# A minibinder against a DGC domain containing protein

The binder covers one face of a long helix near the C-terminus of the target, a DGC domain containing protein, along with a neighbouring strand and short helix. This surface mixes methionines and alanines with charged side chains, mostly lysine and arginine.

Target sequence: MSDCCSRANVPLILACAGASNVGQMSNRIAVELTESEYGKLFCLAGIGGGIESFVKSAQAAEDIIVLDGCPVGCARKTLENIGVAPKNAFELTAMGMQKNKALRLDEAEVQRLVQEVKMGFAKNKMAARGSGTCCCG

Starting binder, 69 residues in four helices: GSADFSPRERRILRQIIREFLHENRGIPLDDIDPEDVARYEEMVEANPNTLRYMMANMSEAEKERLANQ

Predicted starting complex, target first:
């Protein structure tokens, strides 16, 4: 059966994991999304290092989820440096986390933030379809 | 207590949740269980920062799409 609403492609996920709770949460959300096959964790350092295959993969991706812990925006800026403007960028301090130096995470907070990232991504995907894109219900 | 969302904000939130359930579970929008929507709505109301963040970053056209589903 040919299906114009196929969901074969999952987003690349880029997370800036730093030495703080929000950096560790960015990476942990990326791990959770990858293990559930919602997206595919990709190497931010390879893009930042200018490794051609990683840069080309990021430039070719249809969807990218960008996870940054704080306003510094390391993951977002890494993509901007190679000409990619991600529509799905999430910043954990804006989502209610208080930045500190703790590296262990509250598991309930992990699951909540995973769901909230999925909510934001789904909203943006549906908006793109509603802009005149035909998709079978 | 919890966050006070306007009726319009609640419609936006419910539609965000419906789109999330549709995309995540593959459930047709018309078949989504209202109790599942209510459960996620409670989660968001207990920690409203993400909804406020999304609202601050949405255009009025995006808000109208979500509120008028």
């Amino acid at each position: 059966m040919s299906d114009c609403c196929s969901r074969a492609n999952v987003p690349l996920i880029l997370a800036c994991a730093g030495a703080s709770n929000v950096g560790q949460m960015s990476n942990r959300i990326a791990v959770e999304l990858t293990e559930s096959e919602y997206g595919k964790l990709f190497c931010l350092a390879g893009i930042g290092g200018g490794i051609e295959s990683f840069v080309k993969s990021a430039q070719a991706a249809e969807d990218i989820i960008v996870l940054d812990g704080c306003p510094v925006g390391c993951a977002r800026k890494t993509l901007e440096n190679i000409g990619v403007a991600p529509k799905n960028a999430f910043e954990l301090t804006a989502m209610g986390m208080q930045k500190n130096k703790a590296l262990r995470l509250d598991e309930a907070e992990v699951q909540r933030l995973v769901q909230e990232v999925k909510m934001g991504f789904a909203k943006n995907k549906m908006a793109a379809r509603g802009s005149g894109t035909c998709c079978c219900g | 207590g919890s966050a006070d969302f306007s009726p319009r904000e609640r419609r936006i939130l419910r539609q965000i949740i419906r789109e999330f359930l549709h995309e995540n579970r593959g459930i047709p929008l018309d078949d989504i269980d209202p109790e599942d929507v209510a459960r996620y709505e409670e989660m968001v109301e207990a920690n409203p920062n993400t909804l406020r963040y999304m609202m601050a970053n949405m255009s009025e056209a995006e808000k109208e799409r979500l509120a008028n589903q």

All structures and binding outcomes here are computed rather than measured. Each trial mutates the parent, the best binder so far, and is compared with it.

## The end of binder helix 1

Problem 1. What does N to M at position 24 do?

Solution. It is predicted to be very harmful. Binder N24 grazes target Y38 and K118; methionine settles against Y38, while binder F20 loses target Q115. A long, nonpolar side chain may shift this helix unfavorably.

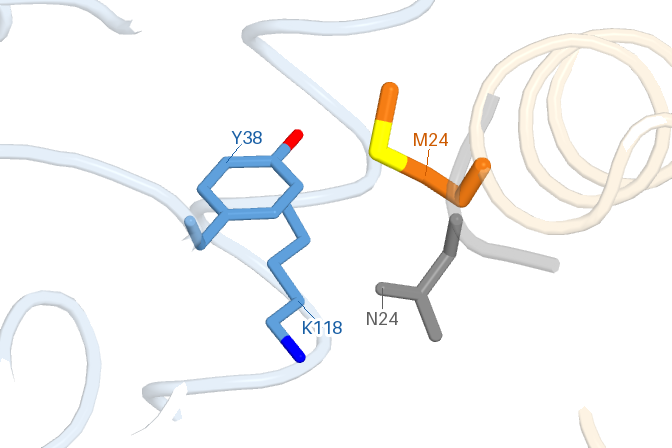
N to M at position 24 near target Y38 and K118, with the old side chain gray, the new one orange and target residues blue. These views use one predicted model apiece and draw its polar contacts as dashes; only those that persist from model to model count as bonds in the text.

Problem 2. What about N to D at position 24?

Solution. It comes out ahead in the prediction and becomes the parent. Aspartate turns a glancing contact with target K118 into a salt bridge. A short side chain seems to suit this spot, and the charge may contribute.

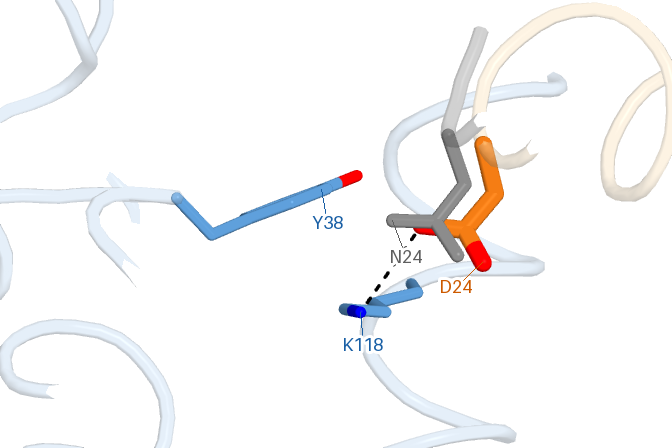
N to D at position 24, with target Y38 and K118.

## Binder helices 3 and 4 and nearby loops

Problem 3. How does R to A at position 65 fare?

Solution. It ranks lower. Binder R65 hydrogen-bonds to the backbone of target K123 and rests against target M126 and A127. Alanine keeps none of this, and gains elsewhere, including a salt bridge from binder E19 to target R129, apparently cannot compensate.

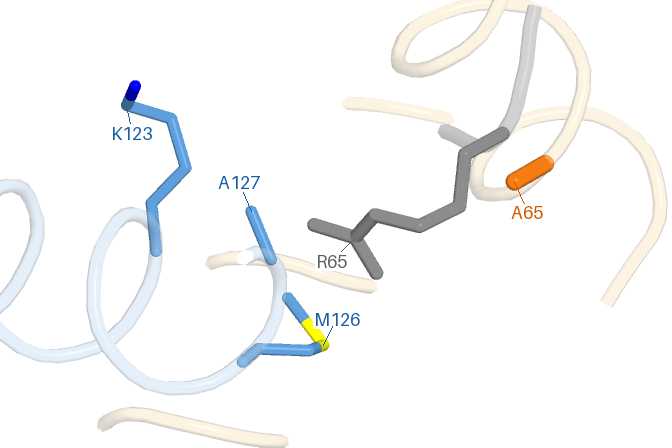
R to A at position 65, with target K123, M126 and A127.

Problem 4. What follows from L to F at position 51 plus M to F at position 54?

Solution. The pair is predicted to be beneficial, and both are kept. Binder M54 only brushes target G120 and K123, whereas F54 packs against both, plus target F90 and M119. The ring plausibly fills a hydrophobic hollow. Position 51 has no steady target contact either way, but its contribution cannot be separated.

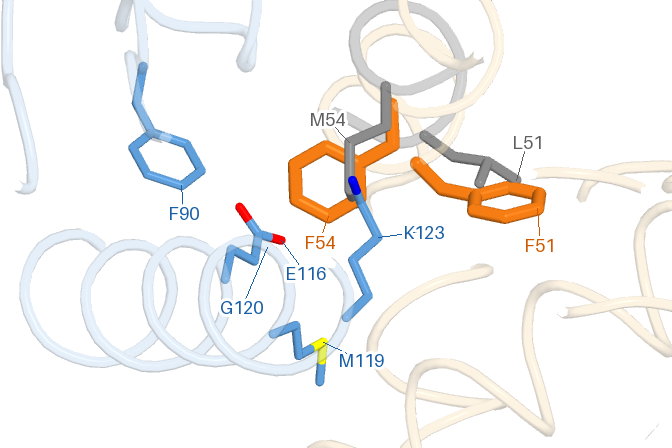
M to F at position 54 and L to F at position 51, with target F90, M119, G120 and K123.

Problem 5. How do N to D at position 47 and Q to L at position 69 fare together?

Solution. They rank far lower, with no reliable placement of the binder. In the parent, N47 lies against target R112 and Q69 makes no lasting contact. An acid beside arginine looks attractive, so the contacts do not explain this result.

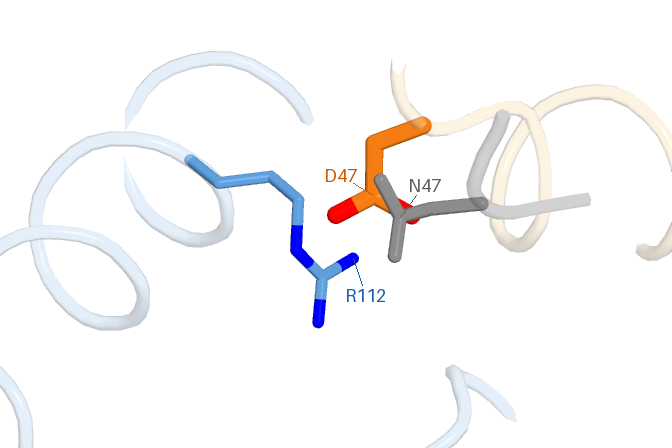
N to D at position 47, with target R112.

## Along binder helix 1

Problem 6. What happens with I to V at position 17 and D to G at position 24?

Solution. The pair is predicted to be neutral, and the parent stays. Either residue at 17 merely skims target M119. Glycine gives up the salt bridge to target K118, suggesting that this bridge is dispensable and may not explain the earlier gain.

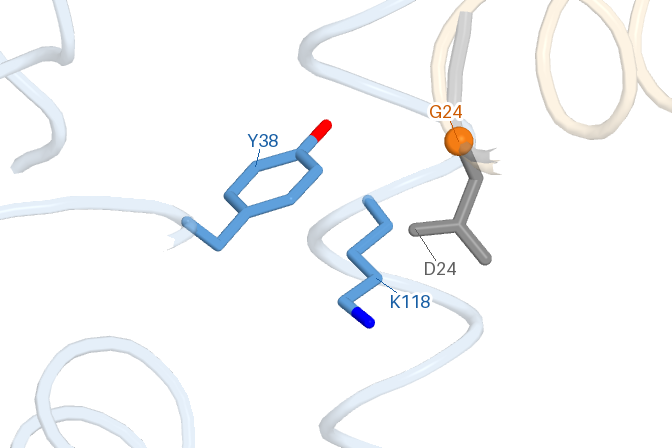
D to G at position 24, with target Y38 and K118.

Problem 7. What about E to Y at position 19 with H to S at position 22?

Solution. This variant comes out behind in the prediction. Both original residues touch target M126; tyrosine still does, but serine does not. Binder E23 and R65 also lose that methionine, and R65 loses its hydrogen bond. Thinner coverage here may be the cost.

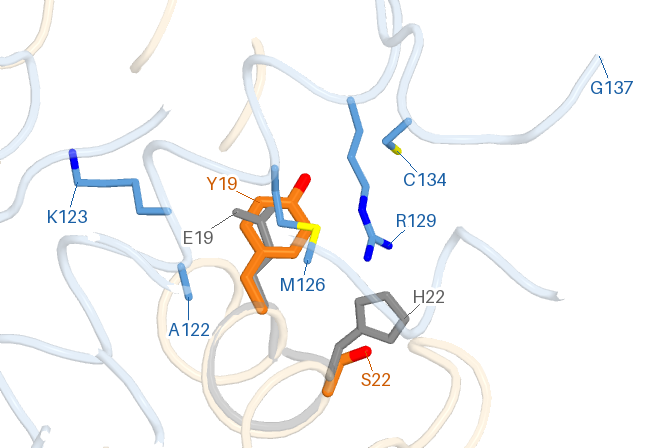
E to Y at position 19 and H to S at position 22, with target A122, K123, M126 and R129.

## The target's strand and adjoining helices

Problem 8. What do P to L at position 28 and Y to R at position 53 do?

Solution. Together they are predicted to be deleterious. Binder Y53 hydrogen-bonds to the backbone of target E91 and covers target A94 and M95. Arginine scarcely reaches A94, and binder F54 loses target F90. Lost aromatic packing is a likely cause, though position 28, without steady target contact, could alter its loop.

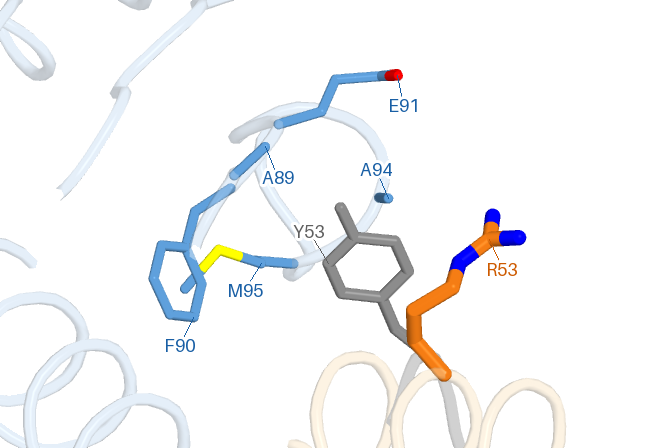
Y to R at position 53, with target F90, E91, A94 and M95.

Problem 9. How does I to V at position 16 fare with I to P at position 27?

Solution. The variant falls far behind in the prediction, and its pose is uncertain. Binder I16 sits against target M119 and K123, while I27 has no steady target contact. Valine could loosen the packing, or proline could distort the loop.

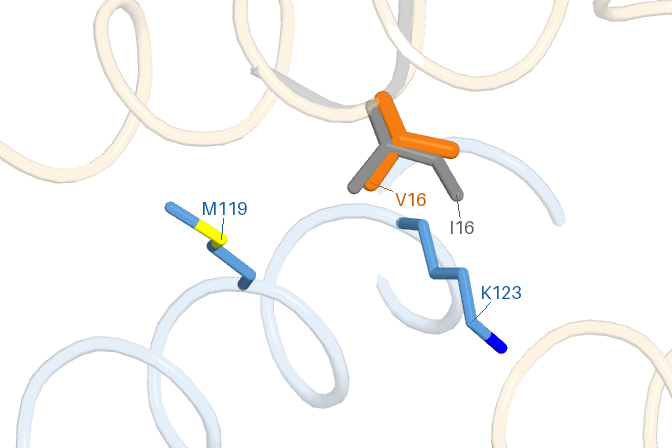
I to V at position 16, laid onto the parent's pose beside target M119 and K123.

Problem 10. What results from E to R at position 23 and F to H at position 54?

Solution. They are predicted to be strongly deleterious, leaving no trustworthy pose. In the parent, E23 forms salt bridges with target K125 and R129, which arginine would probably repel. Histidine also brings polarity to the hollow beside target F90 and M119. Either could be responsible.

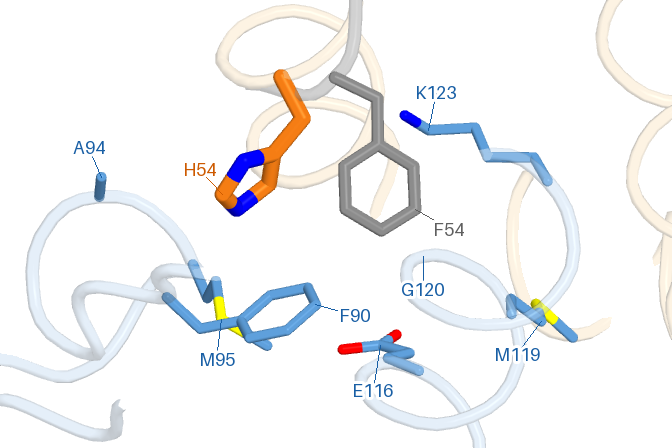
F to H at position 54, laid onto the parent's pose beside target F90, M119, G120 and K123.

Problem 11. What if N to D at position 47 accompanies Y to R at position 53?

Solution. The design ranks far lower and cannot be placed confidently. The parent's contacts with target R112, E91, A94 and M95 are at stake. Each mutation has already appeared in a lower-ranking pair, but neither is tested alone.

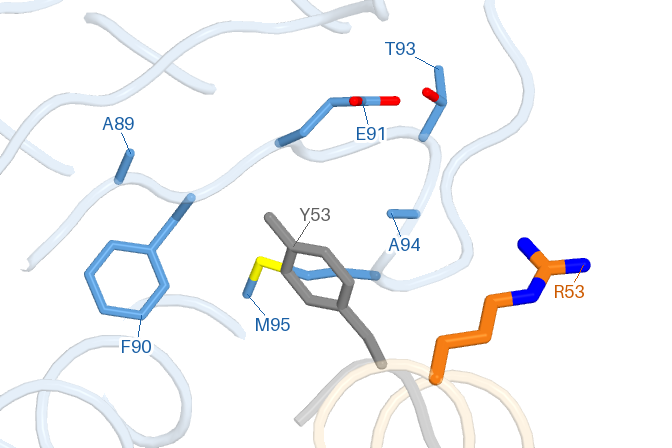
Y to R at position 53, laid onto the parent's pose beside target E91, A94 and M95.

## Around the target's methionines

Problem 12. How do E to M at position 19 and Q to N at position 69 fare?

Solution. They are predicted to be harmful. Binder M19 keeps target M126 and adds target K123, while position 69 still has no steady contact. However, binder H22 and R65 lose M126, and R65 loses its hydrogen bond, which may outweigh the new packing.

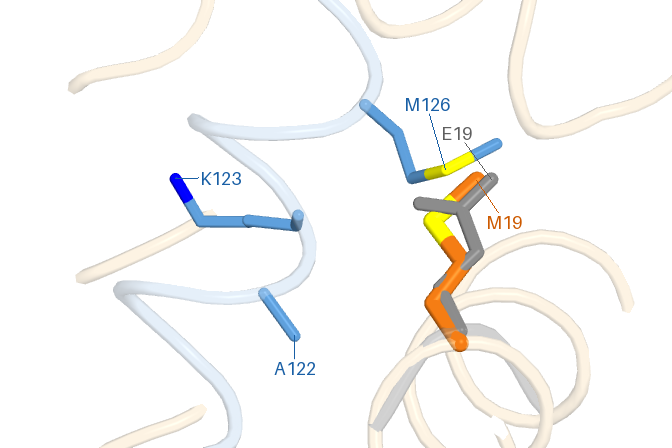
E to M at position 19, with target A122, K123 and M126.

Problem 13. What does Y to P at position 40 do?

Solution. It ranks lower. Binder Y40, in helix 2, lies against target Q115 and M119; proline retains only a faint touch on M119. Besides losing the aromatic ring, the helix may suffer because proline cannot donate a backbone hydrogen bond.

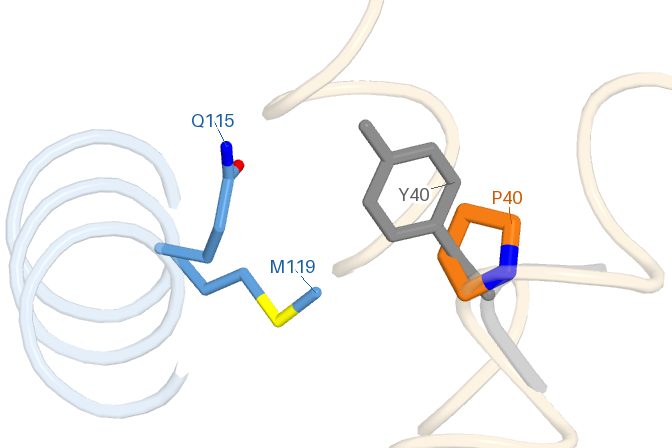
Y to P at position 40, with target Q115 and M119.

Problem 14. What about N to R at position 49?

Solution. It is predicted to be harmless, but is not kept. Binder N49, in helix 3, contacts target M95 and G96. Arginine keeps G96 and trades M95 for a hydrogen bond to the backbone of target T93, apparently an even exchange.

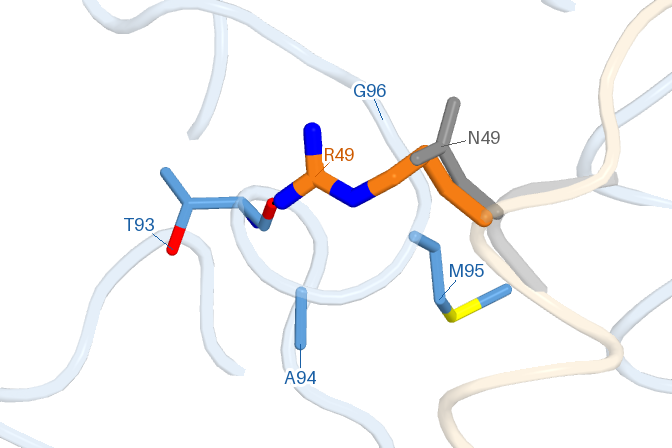
N to R at position 49, with target T93, M95 and G96.

Problem 15. What follows from E to N at position 23 and M to I at position 43?

Solution. The variant ranks about level, so the parent stays. Binder N23 keeps target A122 but loses target M126 and both salt bridges. In helix 2, position 43 loses a faint contact with target Q115. These salt bridges also seem dispensable.

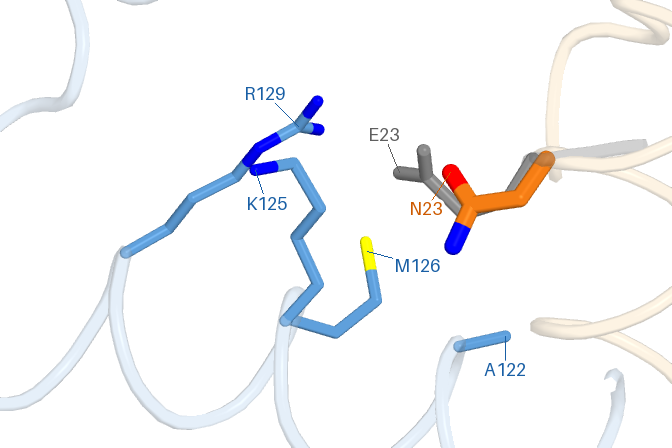
E to N at position 23, with target A122, K125, M126 and R129.

Problem 16. How do F to M at position 20 and R to P at position 39 fare?

Solution. They are predicted to be helpful, and both enter the parent. Binder M20 covers target K118 and M119 as F20 does, and position 39 makes no steady contact either way. Binder D24 gains target Y38, and binder M43 gains target R112 and Q115, although binder Y53 loses its hydrogen bond and target M126 loses some packing. The helices may settle differently, but neither mutation can be credited alone.

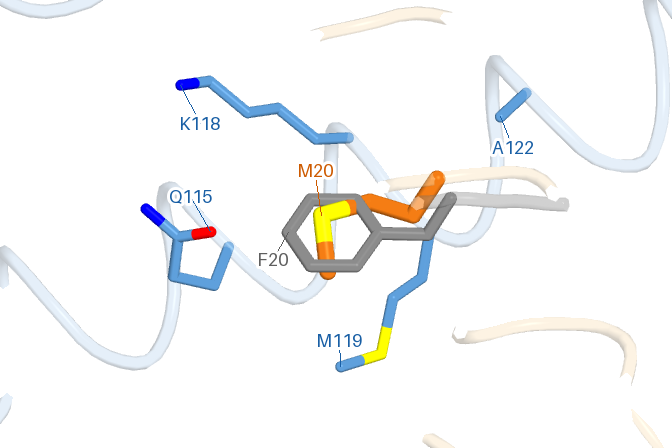
F to M at position 20, with target Q115, K118, M119 and A122.

Problem 17. What do N to E at position 47 and F to N at position 54 do?

Solution. They come out far behind in the prediction, without a dependable pose. The parent's N47 meets target R112, and its F54 sits against target F90, M119, G120 and K123. Small, polar asparagine probably fills that hollow poorly, though the acid at 47 may also contribute.

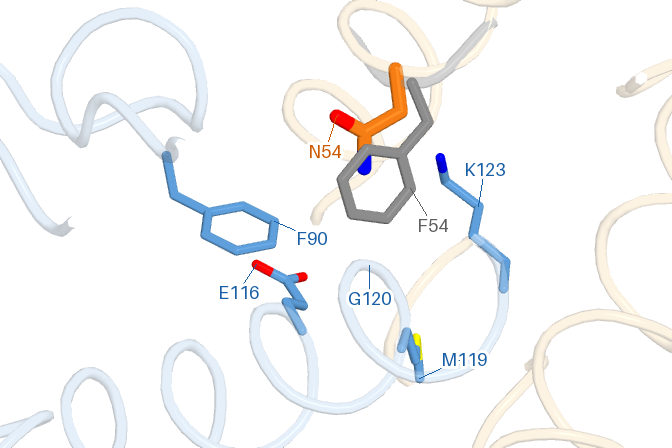
F to N at position 54, laid onto the parent's pose beside target F90, M119, G120 and K123.

## The whole interface

The best design comes from trial 16 and ranks far higher than the start, with a confidently predicted interface. It carries F to M at position 20, N to D at position 24, R to P at position 39, L to F at position 51 and M to F at position 54.

Final sequence: GSADFSPRERRILRQIIREMLHEDRGIPLDDIDPEDVAPYEEMVEANPNTFRYFMANMSEAEKERLANQ

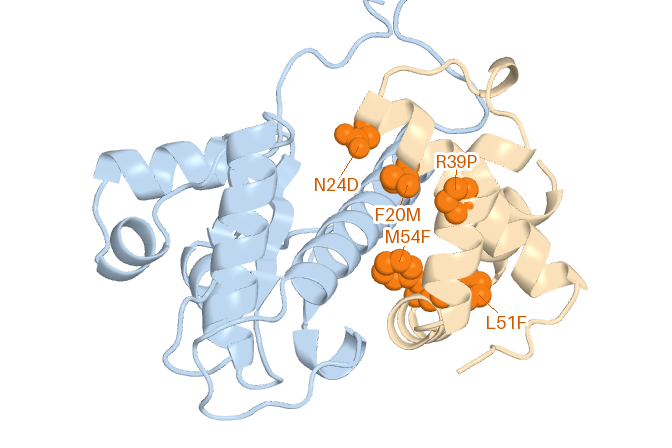
The final complex, with the target pale blue, the binder pale orange and side chains that differ from the start as orange spheres.

The predictions favor hydrophobic cover around target M119, supplied by binder I16, M20, Y40, V44 and F54, with F54 also reaching target F90. They favor an aromatic at binder position 53 over target A94 and M95, and arginine at 65 to reach the backbone of target K123 and help binder E19 cover target M126. Binder T50 hydrogen-bonds to target E116 but is untested. Acids at binder positions 23 and 24 suit the target's basic residues, though their salt bridges appear optional, and position 49 tolerates arginine.

The predictions disfavor methionine at binder position 24, proline at 40 and alanine at 65. Less certainly, because the evidence comes from pairs, they disfavor acids at 47, polar replacements at 54, arginine at 23 or 53, valine at 16 and large uncharged side chains at 19.